# Side-chain swaps in an antibody against a winged helix-turn-helix domain

How can an antibody grip a surface where charged, polar and greasy groups lie side by side? Burying a charge without a partner is costly, while hydrocarbon needs a close fit. The helices and loops of this site, on an ArnR1-like winged helix-turn-helix domain-containing protein from unclassified Nitrososphaerota, posed both problems.

Target sequence: MLNNRRGKLEIFFDILNAISHESLENGVARPTRVHNRSKLSYDKMQSNLNELEKLHMISKSSLSITKKGRGFLADYNKIKDLQAKIERVYFSR

Starting antibody Fv: VH: EVQLQESGPSLVKPSQTLSLTCSVTGDSVTSRSWNWIRKFPGNKLEYMGYISANGNIYYNPSLKSRISITRDTSKNQYYLQLNSVTTEDTATYYCARNYYEGLFAYWGQGTTLTVSS VL: DVLMTQTPLSLPVSLGDQASISCRSSQSLLYLSTIIFLEWYLQKPGQSPKLLIYKVSNRFSGVPDRFSGSGSGTDFTLKISRVEAEDLGVYYCFQDQIGSPTFGAGTKLELK

Folding the sequences together gives this model.
Amino acid sequence: MLNNRRGKLEIFFDILNAISHESLENGVARPTRVHNRSKLSYDKMQSNLNELEKLHMISKSSLSITKKGRGFLADYNKIKDLQAKIERVYFSR
Amino acid sequence: EVQLQESGPSLVKPSQTLSLTCSVTGDSVTSRSWNWIRKFPGNKLEYMGYISANGNIYYNPSLKSRISITRDTSKNQYYLQLNSVTTEDTATYYCARNYYEGLFAYWGQGTTLTVSS
Amino acid sequence: DVLMTQTPLSLPVSLGDQASISCRSSQSLLYLSTIIFLEWYLQKPGQSPKLLIYKVSNRFSGVPDRFSGSGSGTDFTLKISRVEAEDLGVYYCFQDQIGSPTFGAGTKLELK
Repeated sequence: MLNNRRGKLEIFFDILNAISHESLENGVARPTRVHNRSKLSYDKMQSNLNELEKLHMISKSSLSITKKGRGFLADYNKIKDLQAKIERVYFSR
Repeated sequence: EVQLQESGPSLVKPSQTLSLTCSVTGDSVTSRSWNWIRKFPGNKLEYMGYISANGNIYYNPSLKSRISITRDTSKNQYYLQLNSVTTEDTATYYCARNYYEGLFAYWGQGTTLTVSS
Repeated sequence: DVLMTQTPLSLPVSLGDQASISCRSSQSLLYLSTIIFLEWYLQKPGQSPKLLIYKVSNRFSGVPDRFSGSGSGTDFTLKISRVEAEDLGVYYCFQDQIGSPTFGAGTKLELK
């Protein structure tokens, strides 16, 4: 791979995960902290947050994750677990 | 109840590394985000960076090549290192903990560090 | 990064006066969320800074109700309805909304 760009689902996961972590740690998810964890440009950050709000996975007013957003995190973590197993089992030498 | 205390040298020579310690009581360094801020002569404040509860780190881009923030959970302390200092790094250095009421809800008393040849 | 411009830089008052401090950001803080993380801090002589106001208008625990914050977009104001001796010091606005968190240059509230 010559380019380490994330896919759409991974970007959503990273943003939702950032919001969840900041909310639990600090009681509120601050935009700068969510942005720093998400590793996106300012334009991409705004467009992805708008899309997540349209999908009802966040509330932009408080930068908070919804029940649907938490469901996405749970399902994506299952995908990541399977990917890690594949790499461990099938890519080992 | 939460208390933070900065400690370290008061004088550092140019080109050296400054190293400061923040000792925390009344809370764990793994339960919150922990910040470094400095105040220059003339009262200008600058945000330097943080270490989060799970160990994620942010550095102000203006300092990125020179700054390091670390912690020691067994001592309940976190640390600031700033490499290659100049006289422009002369400041009072503060540690601070955030919470939802504000980014710097709790501050240490500050430690003044002079960079002088 | 966002520049926070405070006016005035020095504010001489008599005790009992109303005081008003302005903070202007170089770009709108209506970014990513509708909650604006704009905070006000007071540093009294010989002390560390203390949080007064968070999220534009919310007083931190123990802050007297003579302090009020307001504003949105680029323009923010801290008001003190009746200045007391314990209110003297340097006031800073602070944004944690966009880019690197940044402070204003400070406003020194001092007796005439």

All structures and binding outcomes here were predicted by computation, not measured. Numbering is sequential along each chain, and antibody residues are marked heavy or light. Each candidate was built on the incumbent, the best design so far.

## Alanine in place of heavy Leu103

Heavy Leu103, in CDR-H3, rested against target Arg30. The predicted affinity with alanine roughly equalled that of the incumbent, which stayed. Alanine only grazed Arg30, suggesting that the leucine's packing contributed little.

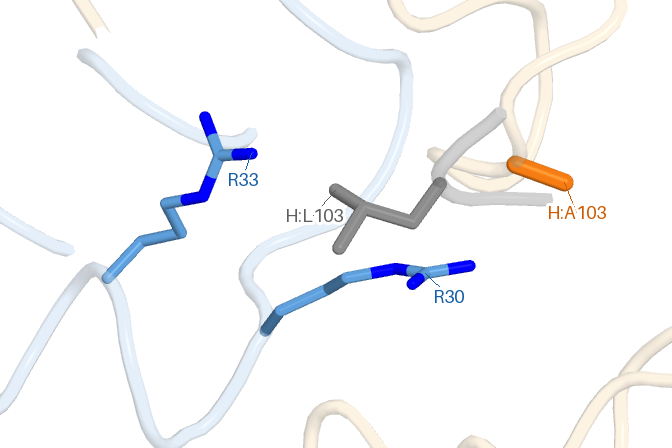
Alanine (orange) in place of heavy Leu103 (gray), with target Arg30 and Arg33 in blue. Only one of the repeated predictions is pictured each time, with dashes for its possible hydrogen bonds; the text goes by what most predictions agree on, which may be fewer bonds.

## Histidine in place of heavy Ser33, aspartate in place of light Ser33, tyrosine in place of light Glu39

Heavy Ser33, in CDR-H1, hydrogen-bonded to target Glu25 and Arg33. In CDR-L1, light Ser33 made only glancing contacts and light Glu39 formed a salt bridge with target Arg30. If tested, this candidate was expected to come out far behind the incumbent.

The pose shifted. Histidine reached target Glu25 and Asn26 but not Arg33, aspartate paired with target Lys60, and tyrosine found no stable partner. Taking partners from both arginines probably outweighed the gains.

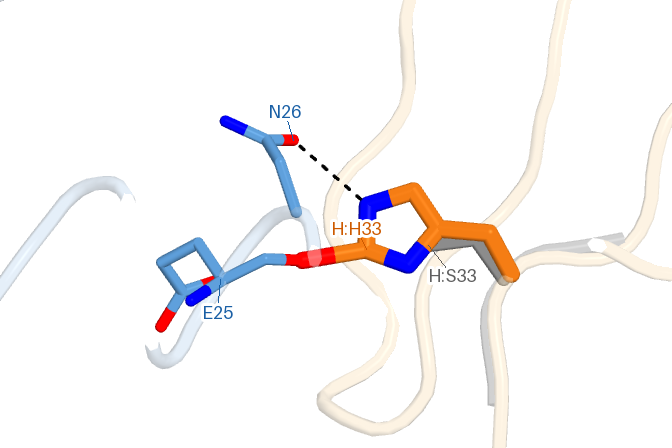
Histidine in place of heavy Ser33 near target Glu25 and Asn26, with the old binder laid onto the new pose.

## Threonine in place of light Ser33, aspartate in place of light Thr34

Light Ser33 skimmed target Pro31 and the loop around Ser61, whose backbone hydrogen-bonded to light Thr34. The change seemed to help predicted binding, and this candidate became the incumbent.

Threonine packed against Pro31, and both new residues hydrogen-bonded to the backbone of target Lys60 and Ser61, aspartate through its own backbone. Light Ile35 let go of Ser61. Threonine's extra methyl may have seated the loop more snugly, though neither swap was tried alone.

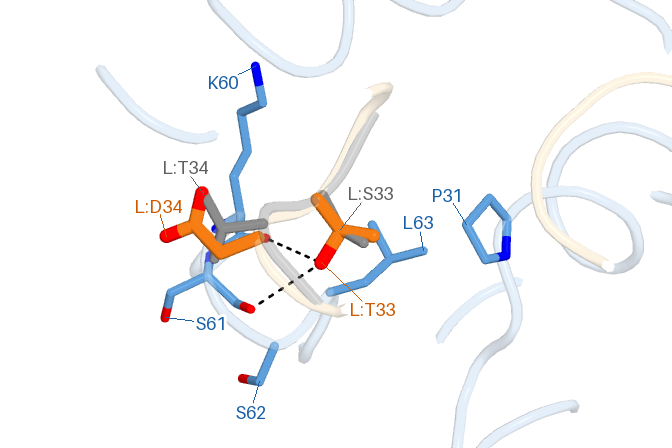
Threonine and aspartate in place of light Ser33 and Thr34, with target Pro31, Lys60 and Ser61.

## Alanine in place of heavy Ser52, asparagine in place of light Phe37

Heavy Ser52, in CDR-H2, brushed target Glu25 and Arg37, while light Phe37, in CDR-L1, covered target Val28, Arg30 and Pro31. What these swaps did was lower predicted affinity sharply. No reliable pose emerged, so lost aromatic packing was only a plausible explanation.

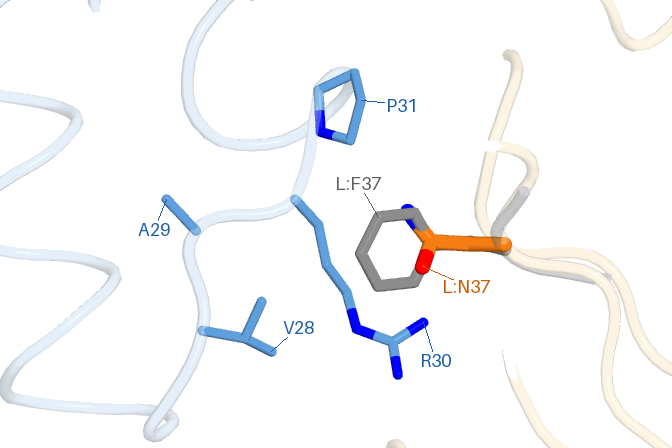
Asparagine in place of light Phe37, with target Val28, Arg30 and Pro31.

## Valine in place of heavy Tyr100, glutamines in place of heavy Leu103 and light Glu39

Heavy Tyr100, in CDR-H3, lay on target Gly27 and Val28 and shared a backbone hydrogen bond with Asn26. The other two residues met target Arg30. With these swaps, the modelled antibody ended up binding far worse.

Valine scarcely reached Asn26, neither glutamine held a contact, and heavy-chain hydrogen bonds to target Glu25 and Arg33 disappeared. As with the earlier tyrosine, removing the charge of light Glu39 was a likely cost.

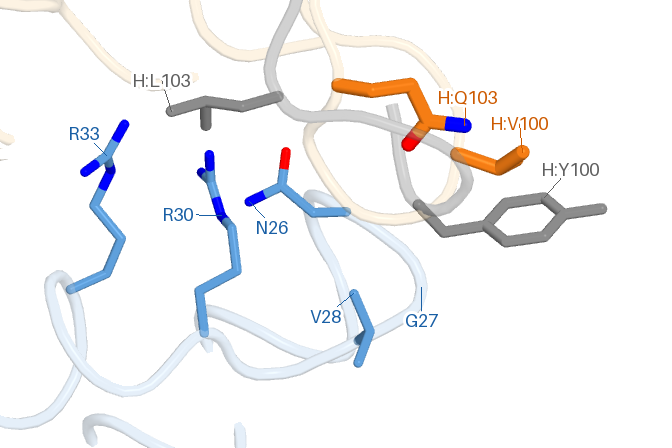
Valine and glutamine in place of heavy Tyr100 and Leu103, with target Asn26, Gly27, Val28 and Arg30.

## Arginine in place of heavy Tyr58, asparagine in place of light Asp34, tyrosine in place of light Phe37

Heavy Tyr58, in CDR-H2, touched target Asn36. Light Asp34 held the backbone of target Lys60 and Ser61, and light Phe37 covered the patch around target Pro31. For this variant, the interface was predicted to bind worse.

The replacements kept most of those contacts, but the backbone bond to Lys60 went, as did a bond from heavy Asn35 to target Arg33. These losses may have added up, with no single swap clearly responsible.

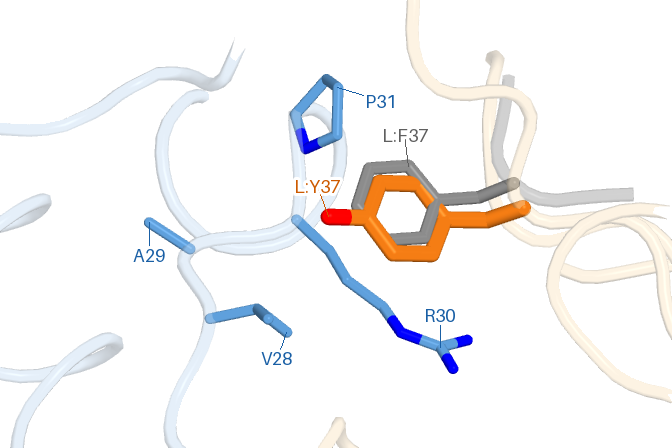
Tyrosine in place of light Phe37, with target Val28, Arg30 and Pro31.

## Isoleucine in place of light Phe37

The phenylalanine spanned target Val28, Arg30 and Pro31. The computed affinity conferred by isoleucine trailed the incumbent's by a wide margin. Only the Arg30 contact remained, and light Thr33 lost its hold on target Pro31 and Lys60. Greasiness apparently could not substitute for a broad, flat ring.

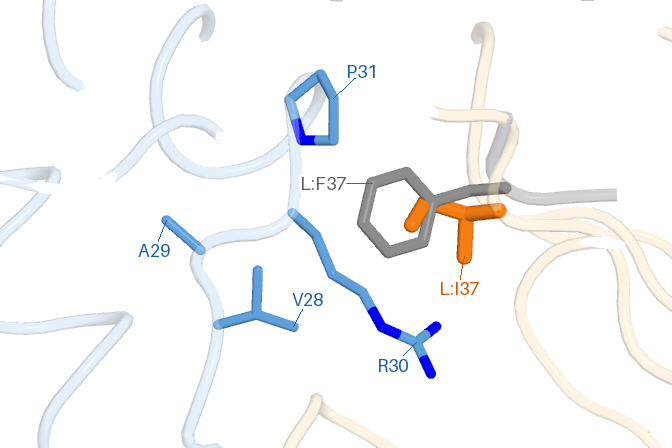
Isoleucine in place of light Phe37, with target Val28, Arg30 and Pro31.

## Aspartate, phenylalanine and glycine in place of heavy Asn54, Tyr100 and Leu103

Heavy Asn54, in CDR-H2, hardly reached target Arg37. Heavy Tyr100 lay along target Asn26 to Val28, and heavy Leu103 against target Arg30. In a test, this candidate was expected to come out ahead, and it became the incumbent.

Aspartate formed a salt bridge with Arg37 and touched target His21, while heavy Ser52 and Asn56 also engaged Arg37. Phenylalanine lay on Asn26 and Gly27, and glycine made little contact. The new charge pair may have outweighed repulsion from nearby target Glu25, but its effect was not isolated.

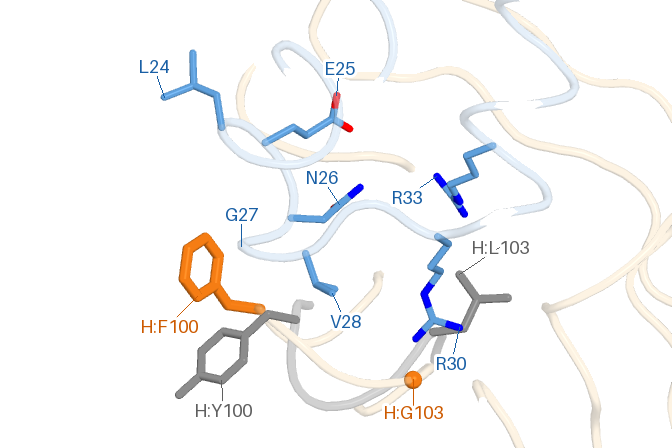
Phenylalanine and glycine in place of heavy Tyr100 and Leu103, with target Asn26, Gly27 and Arg30.

## Valine in place of light Asp96

Light Asp96, in CDR-L3, formed a salt bridge with target Arg30 and hydrogen-bonded to Thr32. The swap seemed to hurt predicted binding badly. Valine kept only faint contacts, probably because its hydrocarbon side chain could neither offset the arginine's charge nor accept a hydrogen bond.

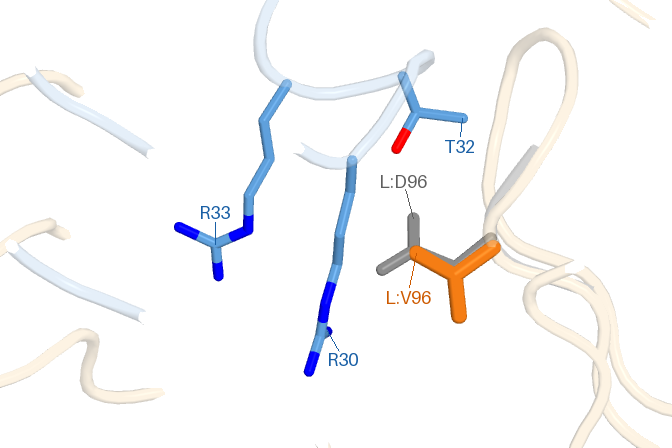
Valine in place of light Asp96, with target Arg30, Thr32 and Arg33.

## Isoleucine in place of heavy Tyr58, glutamine in place of light Leu32

Heavy Tyr58 leaned on target Asn36, and light Leu32, in CDR-L1, nestled among target Pro31, Met45, Gln46 and Leu49. Together the swaps greatly lowered computed affinity.

Isoleucine kept Asn36 and added target Arg33, whereas glutamine lost Met45 and Gln46. A polar amide in a largely greasy patch seemed the likelier culprit, although either swap could have contributed.

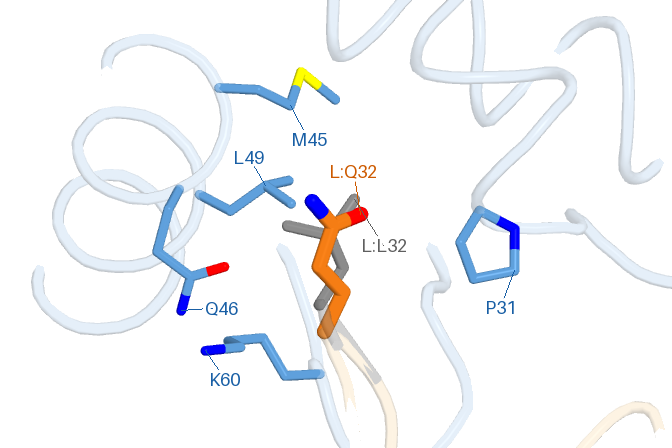
Glutamine in place of light Leu32, with target Pro31, Met45, Gln46 and Leu49.

## Valine in place of light Phe37

The ring still lay across target Val28, Arg30 and Pro31. As for valine, the antibody ended up binding far worse in the prediction. Like isoleucine, it reached only Arg30 and loosened light Thr33 from target Pro31 and Lys60, suggesting that the ring also supported its own loop.

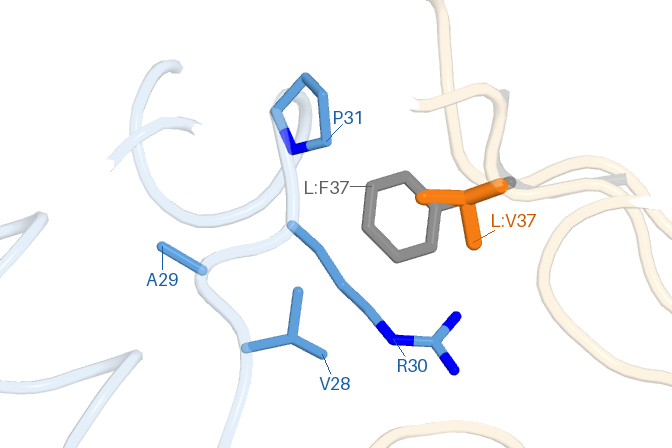
Valine in place of light Phe37, with target Val28, Arg30 and Pro31.

## Leucine in place of light Gly99

Light Gly99, in CDR-L3, only grazed target Thr32. For the leucine variant, the modelled interface bound better, making it the incumbent.

Leucine packed against target Thr32, His35 and Asn36, and light Gln27 and Gln97 gained contacts with target Tyr42 and Pro31, respectively. The side chain probably filled vacant space along the helix.

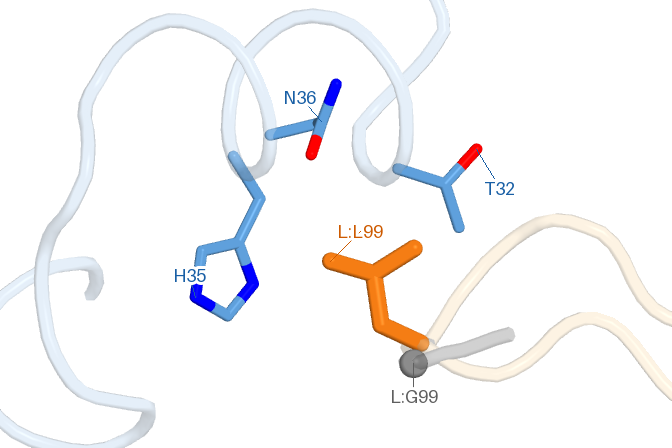
Leucine in place of light Gly99, with target Thr32, His35 and Asn36.

## Valine in place of heavy Ser52

Heavy Ser52 now hydrogen-bonded to target Arg37. The predicted affinity conferred by valine about equalled that of the incumbent, which was kept. That bond vanished, along with neighbouring bonds to target Glu25, so the contacts did not explain the tie.

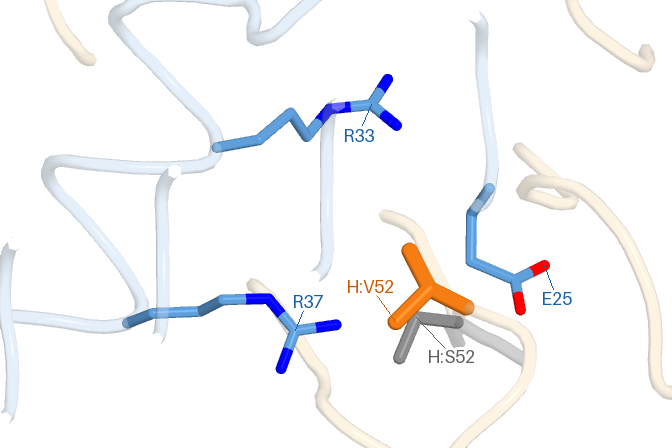
Valine in place of heavy Ser52, with target Glu25, Arg33 and Arg37.

## Serine, aspartate and tryptophan in place of heavy Asp54, Tyr58 and Gly102

Heavy Asp54 paired with target Arg37 near Glu25, heavy Tyr58 touched target Asn36, and the backbone of heavy Gly102, in CDR-H3, bonded to target Arg30. If tested, this candidate was expected to finish level with the incumbent, and it was not kept.

Serine hydrogen-bonded to Glu25 and Arg37, aspartate retained Asn36, and tryptophan merely skimmed Arg30. Relief of repulsion may have offset the lost salt bridge.

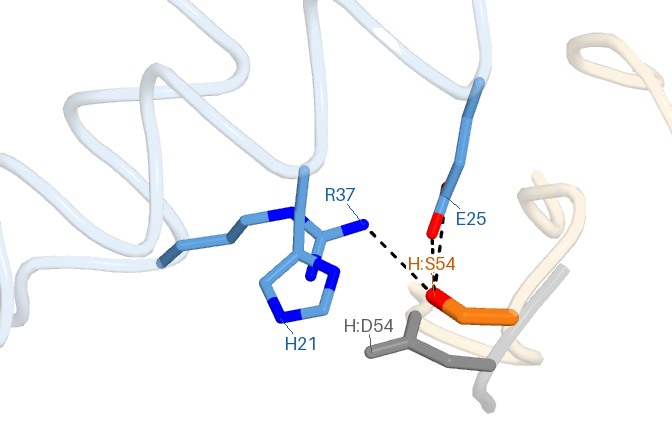
Serine in place of heavy Asp54, with target His21, Glu25 and Arg37.

## Isoleucine and phenylalanine in place of heavy Ala53 and Asp54

Heavy Ala53 held target Glu25 through packing and a backbone hydrogen bond, while heavy Asp54 paired with target Arg37. The change seemed to do essentially nothing to predicted binding, and the incumbent stayed.

Isoleucine rested on Glu25 and phenylalanine on target His21. New packing and less repulsion perhaps balanced the lost polar contacts.

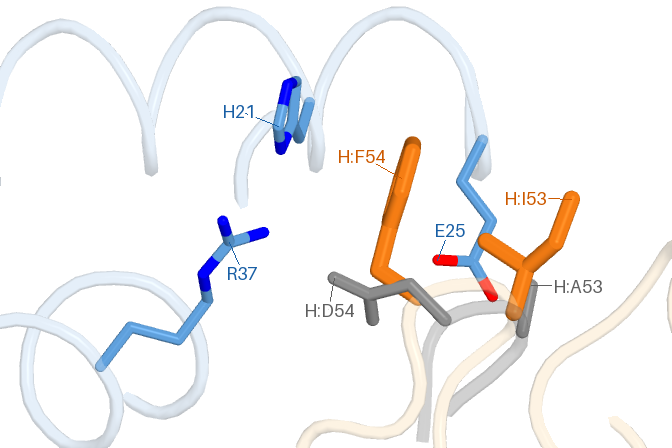
Isoleucine and phenylalanine in place of heavy Ala53 and Asp54, with target His21, Glu25 and Arg37.

## Threonine and lysine in place of heavy Tyr50 and Ala53, isoleucine in place of light Gln97

Heavy Tyr50, in CDR-H2, lay against target Arg33 and hydrogen-bonded to Asn36. Heavy Ala53 met target Glu25, and light Gln97, in CDR-L3, met target Pro31. The effect of these swaps was a steep fall in predicted affinity.

Lysine and isoleucine preserved their predecessors' contacts. Threonine and heavy Tyr47 hydrogen-bonded to Arg33, but heavy Ser33, Asn35 and Asn98 all released it. The Tyr50 ring may have held that arginine within its polar network.

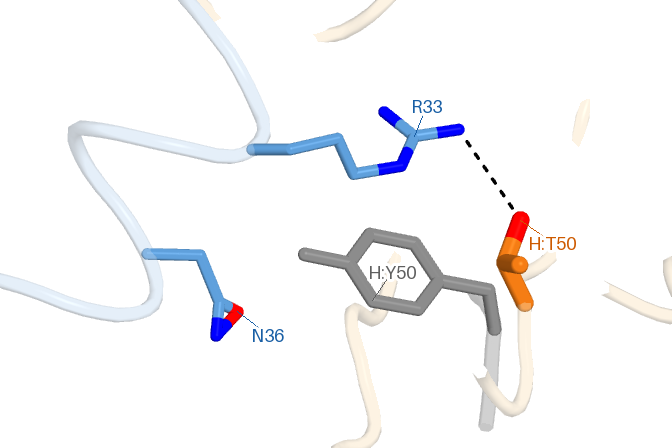
Threonine in place of heavy Tyr50, with target Arg33 and Asn36.

## What the target wanted

The best design was the candidate that introduced light Leu99, predicted to bind far better than the start. It also carried light Thr33 and Asp34, and heavy Asp54, Phe100 and Gly103.

Its sequence: VH: EVQLQESGPSLVKPSQTLSLTCSVTGDSVTSRSWNWIRKFPGNKLEYMGYISADGNIYYNPSLKSRISITRDTSKNQYYLQLNSVTTEDTATYYCARNYFEGGFAYWGQGTTLTVSS VL: DVLMTQTPLSLPVSLGDQASISCRSSQSLLYLTDIIFLEWYLQKPGQSPKLLIYKVSNRFSGVPDRFSGSGSGTDFTLKISRVEAEDLGVYYCFQDQILSPTFGAGTKLELK

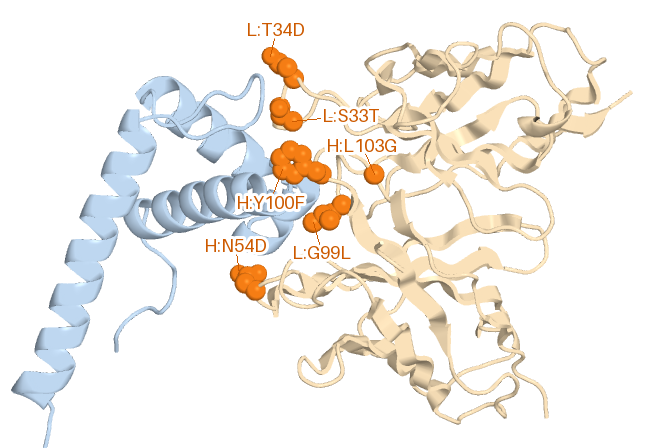
The final complex, with the target pale blue, the antibody pale orange and side chains changed from the start as orange spheres.

The predictions favored acidic partners for target Arg30, at light 96 and probably light 39. Around target Pro31 they favored phenylalanine at light 37 and, on evidence from combined swaps, leucine at light 32 and a threonine-aspartate pair at light 33 and 34 holding the nearby loop's backbone. Leucine at light 99 added useful packing along the helix.

On the heavy chain, they appeared to favor an aromatic residue at 50 and small polar residues at 33, 35 and 98 around target Arg33. Heavy 52, 54 and 103 were more permissive. The swaps to avoid were those that stripped partners from target Arg30 or Arg33, put a polar group in the greasy patch, or traded the light Phe37 ring for a smaller side chain.